Q: The target is the MrpR N-terminal core-binding domain-containing protein from Bacillaceae.

Target sequence: MYNETIKKKYLNNNKNALEKLFSLSSHYEEMYKTDLCDFNLTQFKIFISETRNKSKEDLFATVDSINDYVDWSIREGIKKSNINPLAILDEEWMDDFF

Starting antibody Fv, with VH and VL each numbered sequentially: VH: QVQLVQSGAEVKKPGSSVKVSCKASGYTFTKYLMNWVRQAPGQGLEWMGWIYAEKDLLYYNPKFKGRVTITADKSTSTAYMELSSLRSEDTAVYYCARLERLSYFDYWGQGTTVTVSS VL: DIVMTQSPDSLAVSLGERATINCRSSQSLSYGNVTLGVEWYQQKPGQPPKLLIYKNSNRASGVPDRFSGSGSGTDFTLTISSLQAEDVAVYYCFHWDVEQATFGGGTKVEIK

The predicted pose of the binder on its target:
Amino acid sequence: MYNETIKKKYLNNNKNALEKLFSLSSHYEEMYKTDLCDFNLTQFKIFISETRNKSKEDLFATVDSINDYVDWSIREGIKKSNINPLAILDEEWMDDFF
Amino acid sequence: QVQLVQSGAEVKKPGSSVKVSCKASGYTFTKYLMNWVRQAPGQGLEWMGWIYAEKDLLYYNPKFKGRVTITADKSTSTAYMELSSLRSEDTAVYYCARLERLSYFDYWGQGTTVTVSS
Amino acid sequence: DIVMTQSPDSLAVSLGERATINCRSSQSLSYGNVTLGVEWYQQKPGQPPKLLIYKNSNRASGVPDRFSGSGSGTDFTLTISSLQAEDVAVYYCFHWDVEQATFGGGTKVEIK
Repeated sequence: MYNETIKKKYLNNNKNALEKLFSLSSHYEEMYKTDLCDFNLTQFKIFISETRNKSKEDLFATVDSINDYVDWSIREGIKKSNINPLAILDEEWMDDFF
Repeated sequence: QVQLVQSGAEVKKPGSSVKVSCKASGYTFTKYLMNWVRQAPGQGLEWMGWIYAEKDLLYYNPKFKGRVTITADKSTSTAYMELSSLRSEDTAVYYCARLERLSYFDYWGQGTTVTVSS
Repeated sequence: DIVMTQSPDSLAVSLGERATINCRSSQSLSYGNVTLGVEWYQQKPGQPPKLLIYKNSNRASGVPDRFSGSGSGTDFTLTISSLQAEDVAVYYCFHWDVEQATFGGGTKVEIK
């Protein structure tokens, strides 16, 4: 798990489904040398494509999970910038995954 | 039909400010990010930042942080870019551009020439 | 910190011949066979840039099919299969990513 201490702090407060997310993200975090919360939009799109969501409902749930972690990281002062790239997404861009 | 119409050319002295307008029509202005891009004479394109009026979000290229201010007037569907503490190297054509699908600029303004000289 | 490096800086091509423009990104911009953020723009003197190709290989509306985009990972190519006189312009590759938006340095295409 990339940045294990930070992710364990988050998981202690938000334990649902998100541990699986960090297992999936770990490969990309090592590749980019970057915590998931600091991914740029391209890195997020590549990562989300890898989660292989079978429906728009699954895609929205995956994006919501990432959003929760990124927004938490902003509130905790962990993320390097105050912009969550996923906050500017609209429904139309998600069609690109189907 | 989508149209982006920019304000006219400006000649400015060093140390002053310039404010360029970009009036949008033919689409829902607040749903798209408006970006600003400049081009110095004989040079390539340089991105300055964007505004997303629907969510009151914006970002400035760090090269311009502290000197650039990007705003929007939702009632007139007009974006503005103001560059302060002007220098001769700020002489350029300034463009507004509409961002589609968080990826590409499908429509551009006609450009506004700003000349900074003594 | 994504950098787009274009080559060549200028290119002279005979009418009807193939023109090839290369762009390299400092970070991978693709997954598998899908490219998510490489664009190509054409700019003629005194005009704003015009979108040619978006998401690596998709032609914008009204763009002739002699223009094609390809590539993956960090290496991308714009191809003009049969150069026409109206294709004399400067071409830019581009990537937009929220807090990082970068044009390549440009490639001037001329008639030989």

A: Every verdict on binding comes from a predicted interface, so structures and outcomes alike are computed, not measured.

Q: The first design is VH L102V, in CDR-H3. The leucine rests against target L41, I88 and L89. What does valine do?

A: Predicted affinity is about the same, so the starting sequence remains the baseline. Valine keeps target I88 and L89 but no longer reaches L41. New contacts, VH L33 with target I88 and VL V34 with target F97, may compensate.

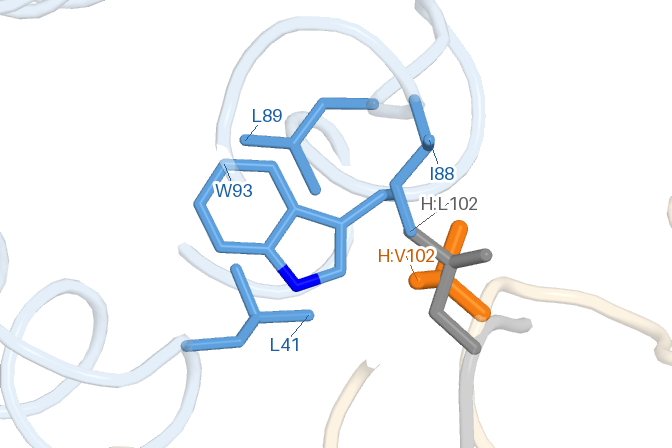
VH L102V beside target L41, I88, L89 and W93, with the old side chain gray, the new one orange and target residues blue. Dashes in these pictures mark polar contacts in a single prediction; a bond that most other predictions lack is treated as absent in the text.

Q: In CDR-L1, VL Y31 lies against target I46 and E50. What about Y31V?

A: The prediction hardly moves. Valine retains target I46 and gives up E50, suggesting that the ring's extra reach adds little.

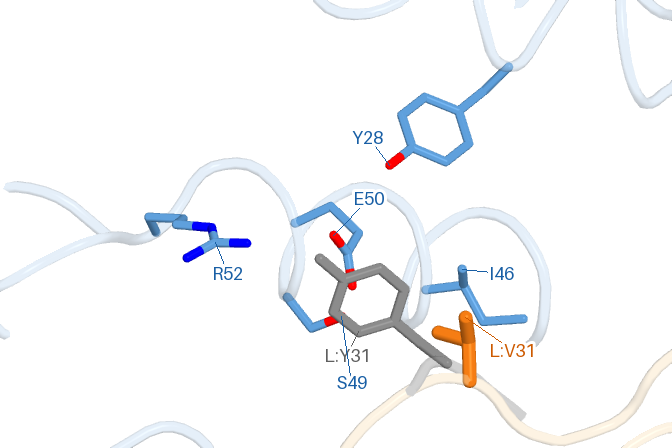
VL Y31V with target Y28, I46, S49, E50 and R52.

Q: Next is VH Y52F/E100A with VL L36M. VH Y52 touches target I88, VH E100 sits near the like-charged target E92, and VL L36 meets target K45 and I46.

A: This design comes out level in the prediction and is not kept. Phenylalanine still covers target I88, alanine makes no steady contact, and methionine holds only target K45. Relief of charge repulsion might offset lost packing, but the effects cannot be separated.

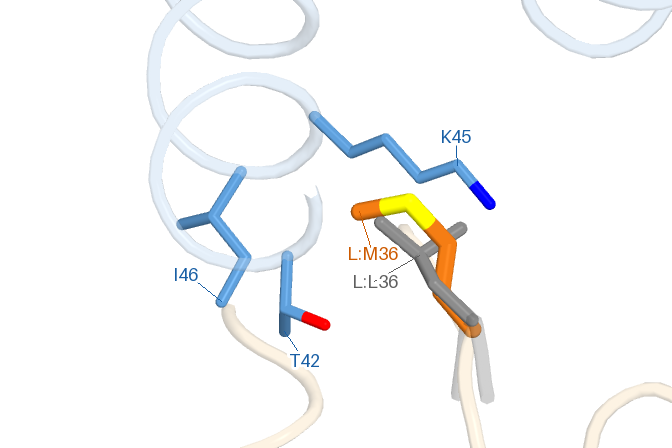
VL L36M with target T42, K45 and I46.

Q: How about VH L57F with VL S28T/E99K? VH L57 grazes target I88, and VL S28 grazes target T42 and I46. VL E99, in CDR-L3, hydrogen-bonds to target S81 and leans on I83.

A: It is predicted to bind more weakly. Phenylalanine settles against target A87 and I88 and threonine changes little, but lysine loses both the hydrogen bond and the packing of the glutamate. That loss is the likeliest cause, though it is not isolated here.

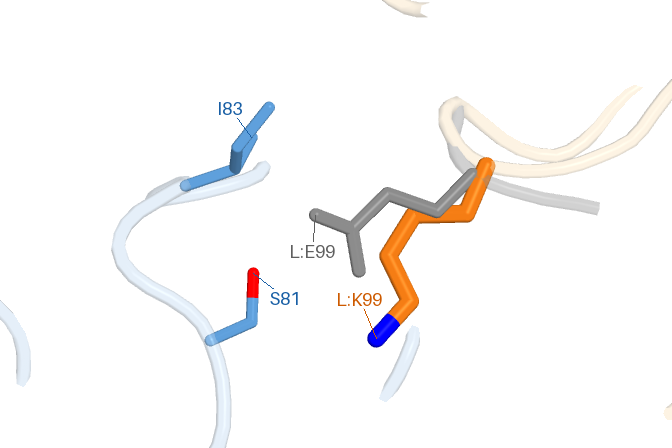
VL E99K with target S81 and I83.

Q: Take VH Y59W with VL S30N/D97P. VH Y59 contacts target I83, and VL S30 brushes target I46. VL D97, in CDR-L3, sits against target N40 and L41, hydrogen-bonding to the backbone of L41 and T42 and to the T42 side chain.

A: Predicted affinity decreases sharply, and the antibody cannot be placed reliably on the target. Aspartate is well suited to accepting hydrogen bonds from exposed backbone NH groups at the start of a helix, which proline's side chain cannot do. VL D97P is therefore the main suspect, although the other mutations may contribute.

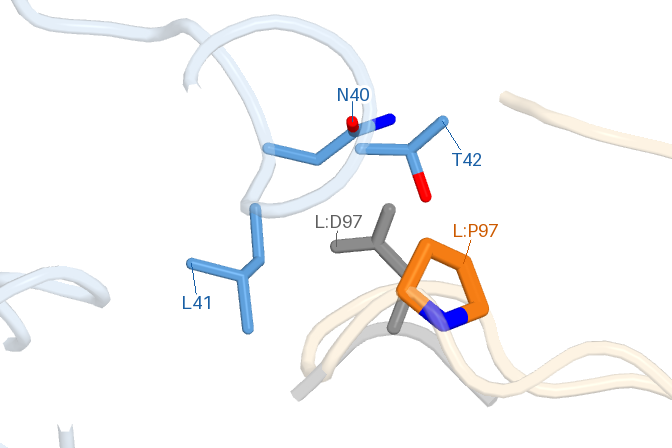
VL D97P with target N40, L41 and T42.

Q: What happens with VH L58E/E100K/R101N? VH L58 only skims target I83. In CDR-H3, VH E100 is close to target E92, while VH R101 bonds to that residue's backbone and forms a salt bridge with target D96.

A: This design is predicted to bind more tightly and becomes the baseline. VH K100 forms a salt bridge with target E92. VH N101 gives up the arginine's bridge but lies against target E92 and hydrogen-bonds to the W93 backbone, while VH E58 stays peripheral. Turning repulsion into attraction plausibly helps, but no single mutation can take the credit.

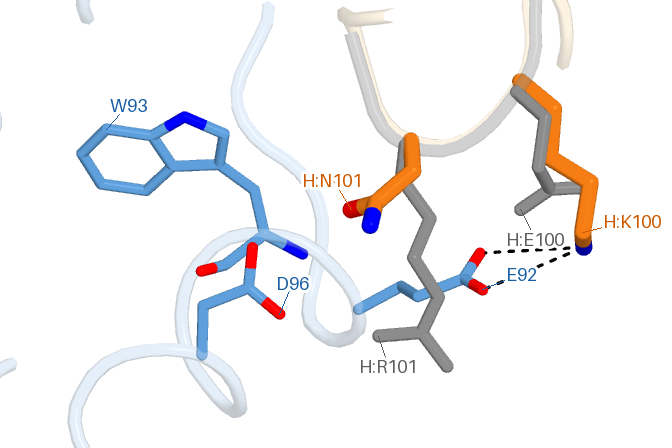
VH E100K/R101N with target E92, W93 and D96.

Q: VL V98, in CDR-L3, nestles against target L41 and I88. How does V98I fare?

A: It comes out far behind in the prediction. Isoleucine keeps both neighbours and also reaches target P85, so the contacts do not explain the drop. One possibility is that the site is too snug for an extra carbon.

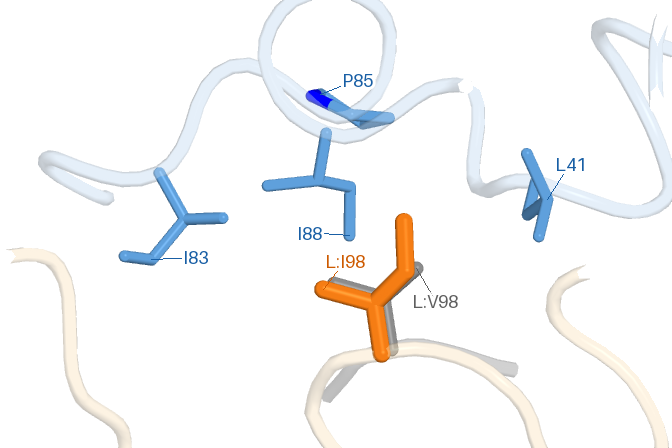
VL V98I with target L41, I83, P85 and I88.

Q: And VL E99R alone, replacing the glutamate that bonds to target S81 and touches I83?

A: It is predicted to bind much worse. Arginine only brushes target S81 and leaves I83, and VH N101 loses its bond to the target W93 backbone. Together with the lysine design, this suggests that the site favors a hydrogen-bond acceptor over a long, positive side chain.

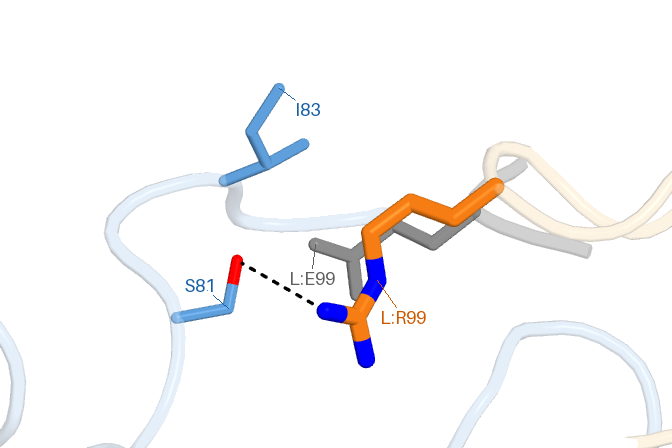
VL E99R with target S81 and I83.

Q: In this baseline, VH L102 contacts target L41, I88, L89 and W93. What does L102S do?

A: Predicted binding is essentially unchanged, and leucine stays. Of those neighbours serine keeps only target L89, but it adds backbone-mediated hydrogen bonding with target D90, and VH W50 comes against target I88. These gains may repay the lost hydrophobic contact.

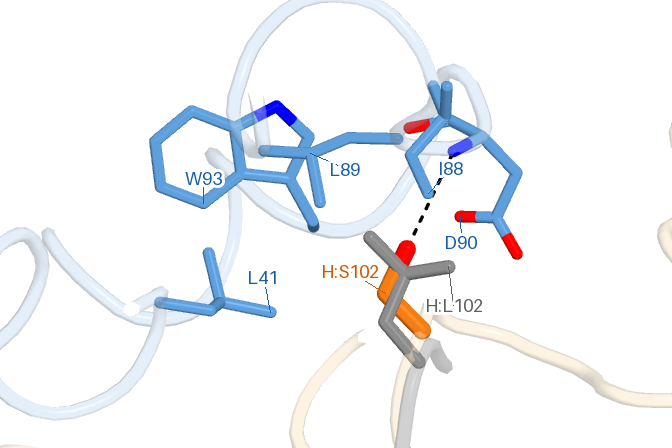
VH L102S with target L41, I88, L89, D90 and W93.

Q: VL K55, in CDR-L2, forms a salt bridge with target D96 but also lies near the positive target K45. What about K55Y?

A: Predicted affinity decreases. Tyrosine touches target D96 and hydrogen-bonds to it, while VH N101 loses its bond to target W93 and VL L36 leaves target I46. The salt bridge seems to be worth more than relief from the nearby like charge.

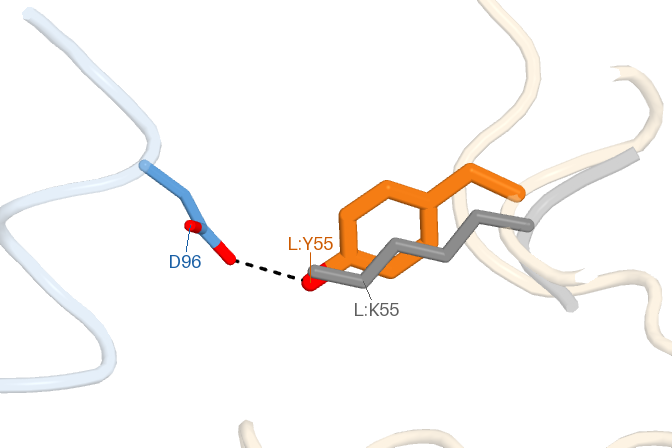
VL K55Y with target D96.

Q: Another design combines VH Y59W with VL W96S/D97Y. Here VH Y59 just grazes target I83, VL W96 grazes target I88, and VL D97 makes its hydrogen bonds to target L41 and T42.

A: It falls far behind in the prediction, with no dependable binding geometry to inspect. Tyrosine probably cannot reproduce the aspartate's compact bonding network. However, both designs that replace VL D97 also carry VH Y59W, so the blame remains uncertain.

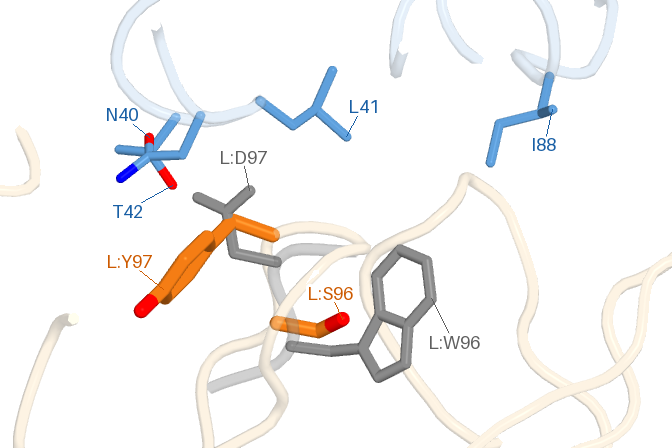
VL W96S/D97Y with target N40, L41, T42 and I88.

Q: What about VH Y52F/N101G/L102V? The tyrosine meets target I88, the asparagine meets target E92 and the W93 backbone, and the leucine sits among target L41, I88, L89 and W93.

A: It is predicted to bind about as well as the baseline, which stands. Phenylalanine keeps target I88, the glycine backbone bonds to target D90, and valine loses target W93. VH Y104 also gains a hydrogen bond to target E92, so gains and losses may cancel.

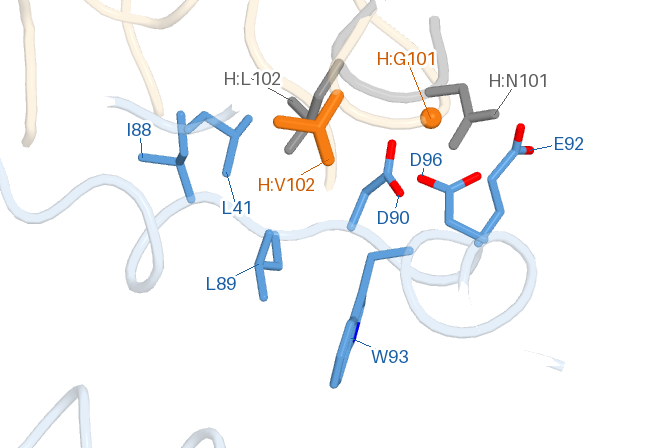
VH N101G/L102V with target L41, I88, L89, D90, E92, W93 and D96.

Q: VH Y52W puts a larger ring where the CDR-H2 tyrosine rests on target I88. What follows?

A: The design is predicted to bind worse. Tryptophan still touches target I88, but VH K55 loses its bond to the target A87 backbone, and VH N101 and L102 lose their holds on target W93. The extra bulk probably nudges neighbouring loops out of position.

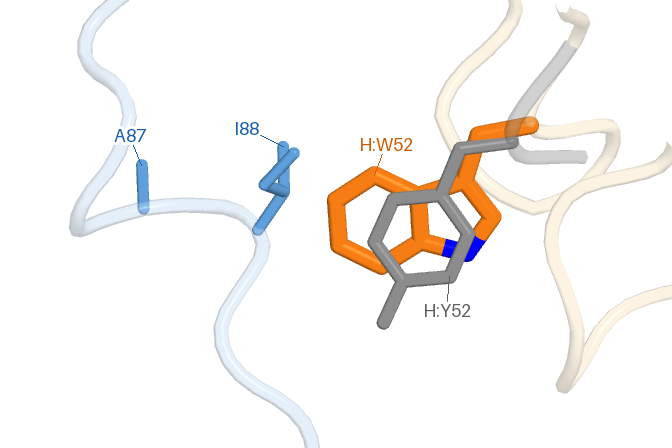
VH Y52W with target A87 and I88.

Q: What does VH N101G do alone, removing the side chain at the position that meets target E92 and the W93 backbone?

A: Predicted affinity increases, making this the new baseline. The glycine backbone hydrogen-bonds to target D90, and VH W50 meets target I88. VH K100 loses its salt bridge with target E92, but VH Y104 now touches and bonds to that residue. Glycine's small size and flexibility may let CDR-H3 settle more closely. The accompanying VH Y52F/L102V apparently cancels this benefit in the combined design.

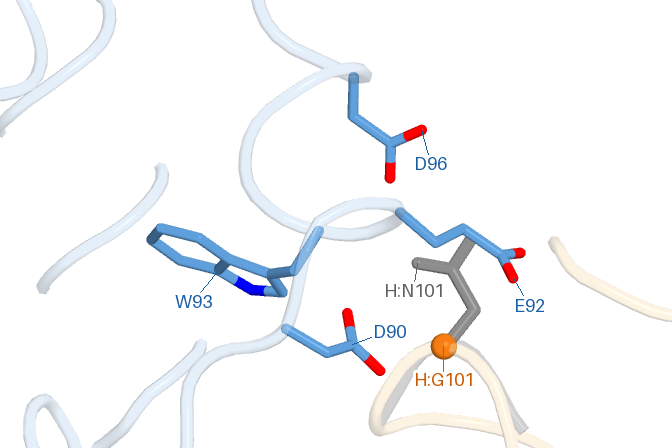
VH N101G with target D90, E92, W93 and D96.

Q: VL L36, in CDR-L1, now lies against target T42 and K45. How does L36V compare?

A: It comes out behind in the prediction. Valine keeps target T42 but not K45. Other CDR-L1 residues gain contacts, yet VH G101 and Y104 lose their bonds to target D90 and E92. The shorter side chain may let the antibody tilt toward its VL side.

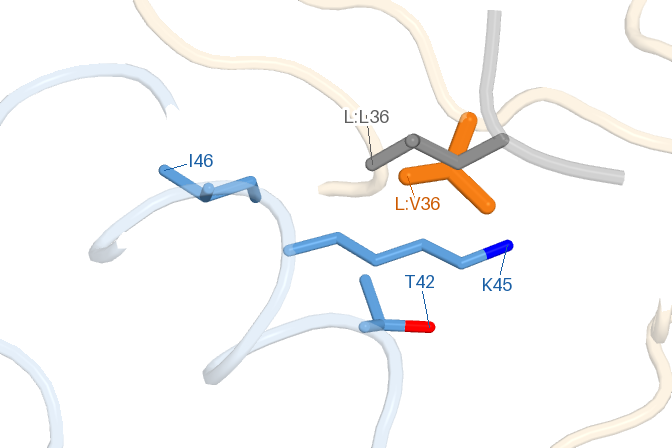
VL L36V with target T42, K45 and I46.

Q: And VH L102P, at the leucine surrounded by target L41, I88, L89 and W93?

A: This one is predicted to bind more weakly. Proline keeps target L89 and W93 and picks up K45, but leaves L41 and I88. Serine also leaves those residues without a predicted penalty, so the difference may be that proline stiffens the loop and offers no hydrogen bonds in return.

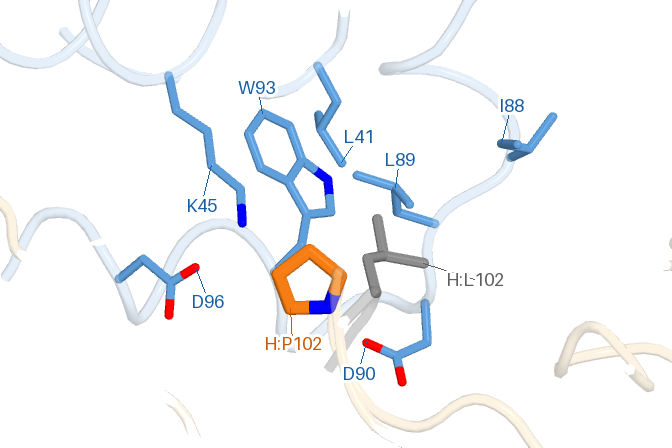
VH L102P with target L41, K45, I88, L89, D90, W93 and D96.

Q: VH E54, in CDR-H2, has no lasting contact with the target. What does E54S do?

A: Predicted affinity decreases steeply. Serine makes no lasting contact either, but VH W50 leaves target I88, and VL K55 loses a salt bridge it makes with target E92 in this baseline. Nothing local explains the result, so any effect on loop shape or overall charge is conjecture.

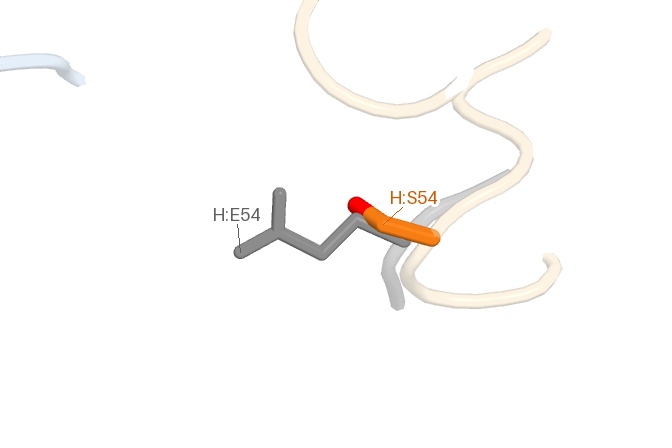
VH E54S, with no target residue close enough to be drawn.

Q: What about VH E54R/L102P with VL G37S? Neither VH E54 nor VL G37 steadily touches the target, while VH L102 contacts target L41, I88, L89 and W93.

A: The combination is predicted to bind worse, so the baseline holds. Arginine and serine find no steady partners, and proline keeps only target L89 and W93. VH K55 loses its bond to target A87, and VL L36 leaves target T42 and K45. Proline is unfavorable alone and may account for this, but the share of the other mutations is unclear.

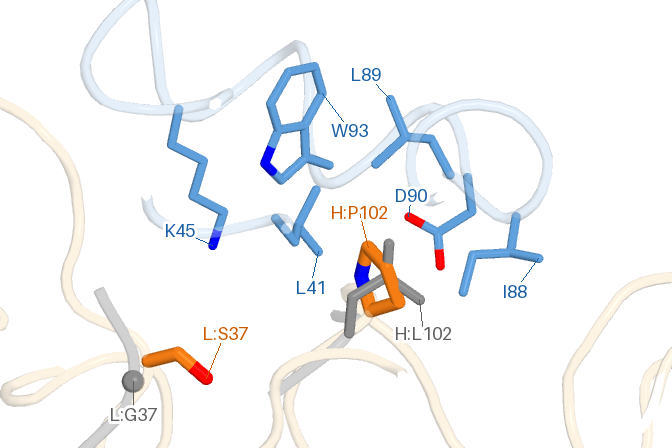
VH L102P and VL G37S with target L41, K45, I88, L89, D90 and W93.

Q: Which design is best overall?

A: The one carrying VH L58E/E100K/R101G relative to the start. It is predicted to bind far more tightly than the starting antibody, with moderate confidence in the modelled interface.

Its sequence: VH: QVQLVQSGAEVKKPGSSVKVSCKASGYTFTKYLMNWVRQAPGQGLEWMGWIYAEKDLEYYNPKFKGRVTITADKSTSTAYMELSSLRSEDTAVYYCARLKGLSYFDYWGQGTTVTVSS VL: DIVMTQSPDSLAVSLGERATINCRSSQSLSYGNVTLGVEWYQQKPGQPPKLLIYKNSNRASGVPDRFSGSGSGTDFTLTISSLQAEDVAVYYCFHWDVEQATFGGGTKVEIK

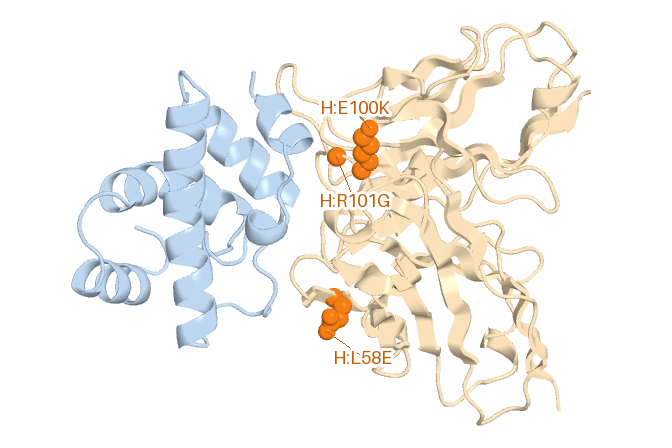
The whole final complex, with the target pale blue, the binder pale orange and side chains that differ from the start as orange spheres.

Q: So what does this target want from a binder?

A: The predictions favor well-fitted hydrophobic cover for target L41, I88 and L89. Valine suits VL 98, a ring no larger than tyrosine suits VH 52, and leucine suits VH 102, although valine and serine are tolerated there. VH L33, VH W50 and VL W96 complete the packing around target I88.

Beside that patch, they favor acidic hydrogen-bond acceptors in CDR-L3: VL D97 for target L41 and T42, and VL E99 for target S81. The target's acidic D90, E92 and D96 are best met by glycine at VH 101, tyrosine at VH 104 and lysine at VL 55, probably helped by having no negative charge at VH 100.

They argue against extra bulk at VL 98 or VH 52, a positive residue at VL 99, shortening VL L36, proline at VH 102, losing the VL K55 charge and, less certainly, replacing VL D97. They also favor keeping VH E54, even though it has no steady partner on the target.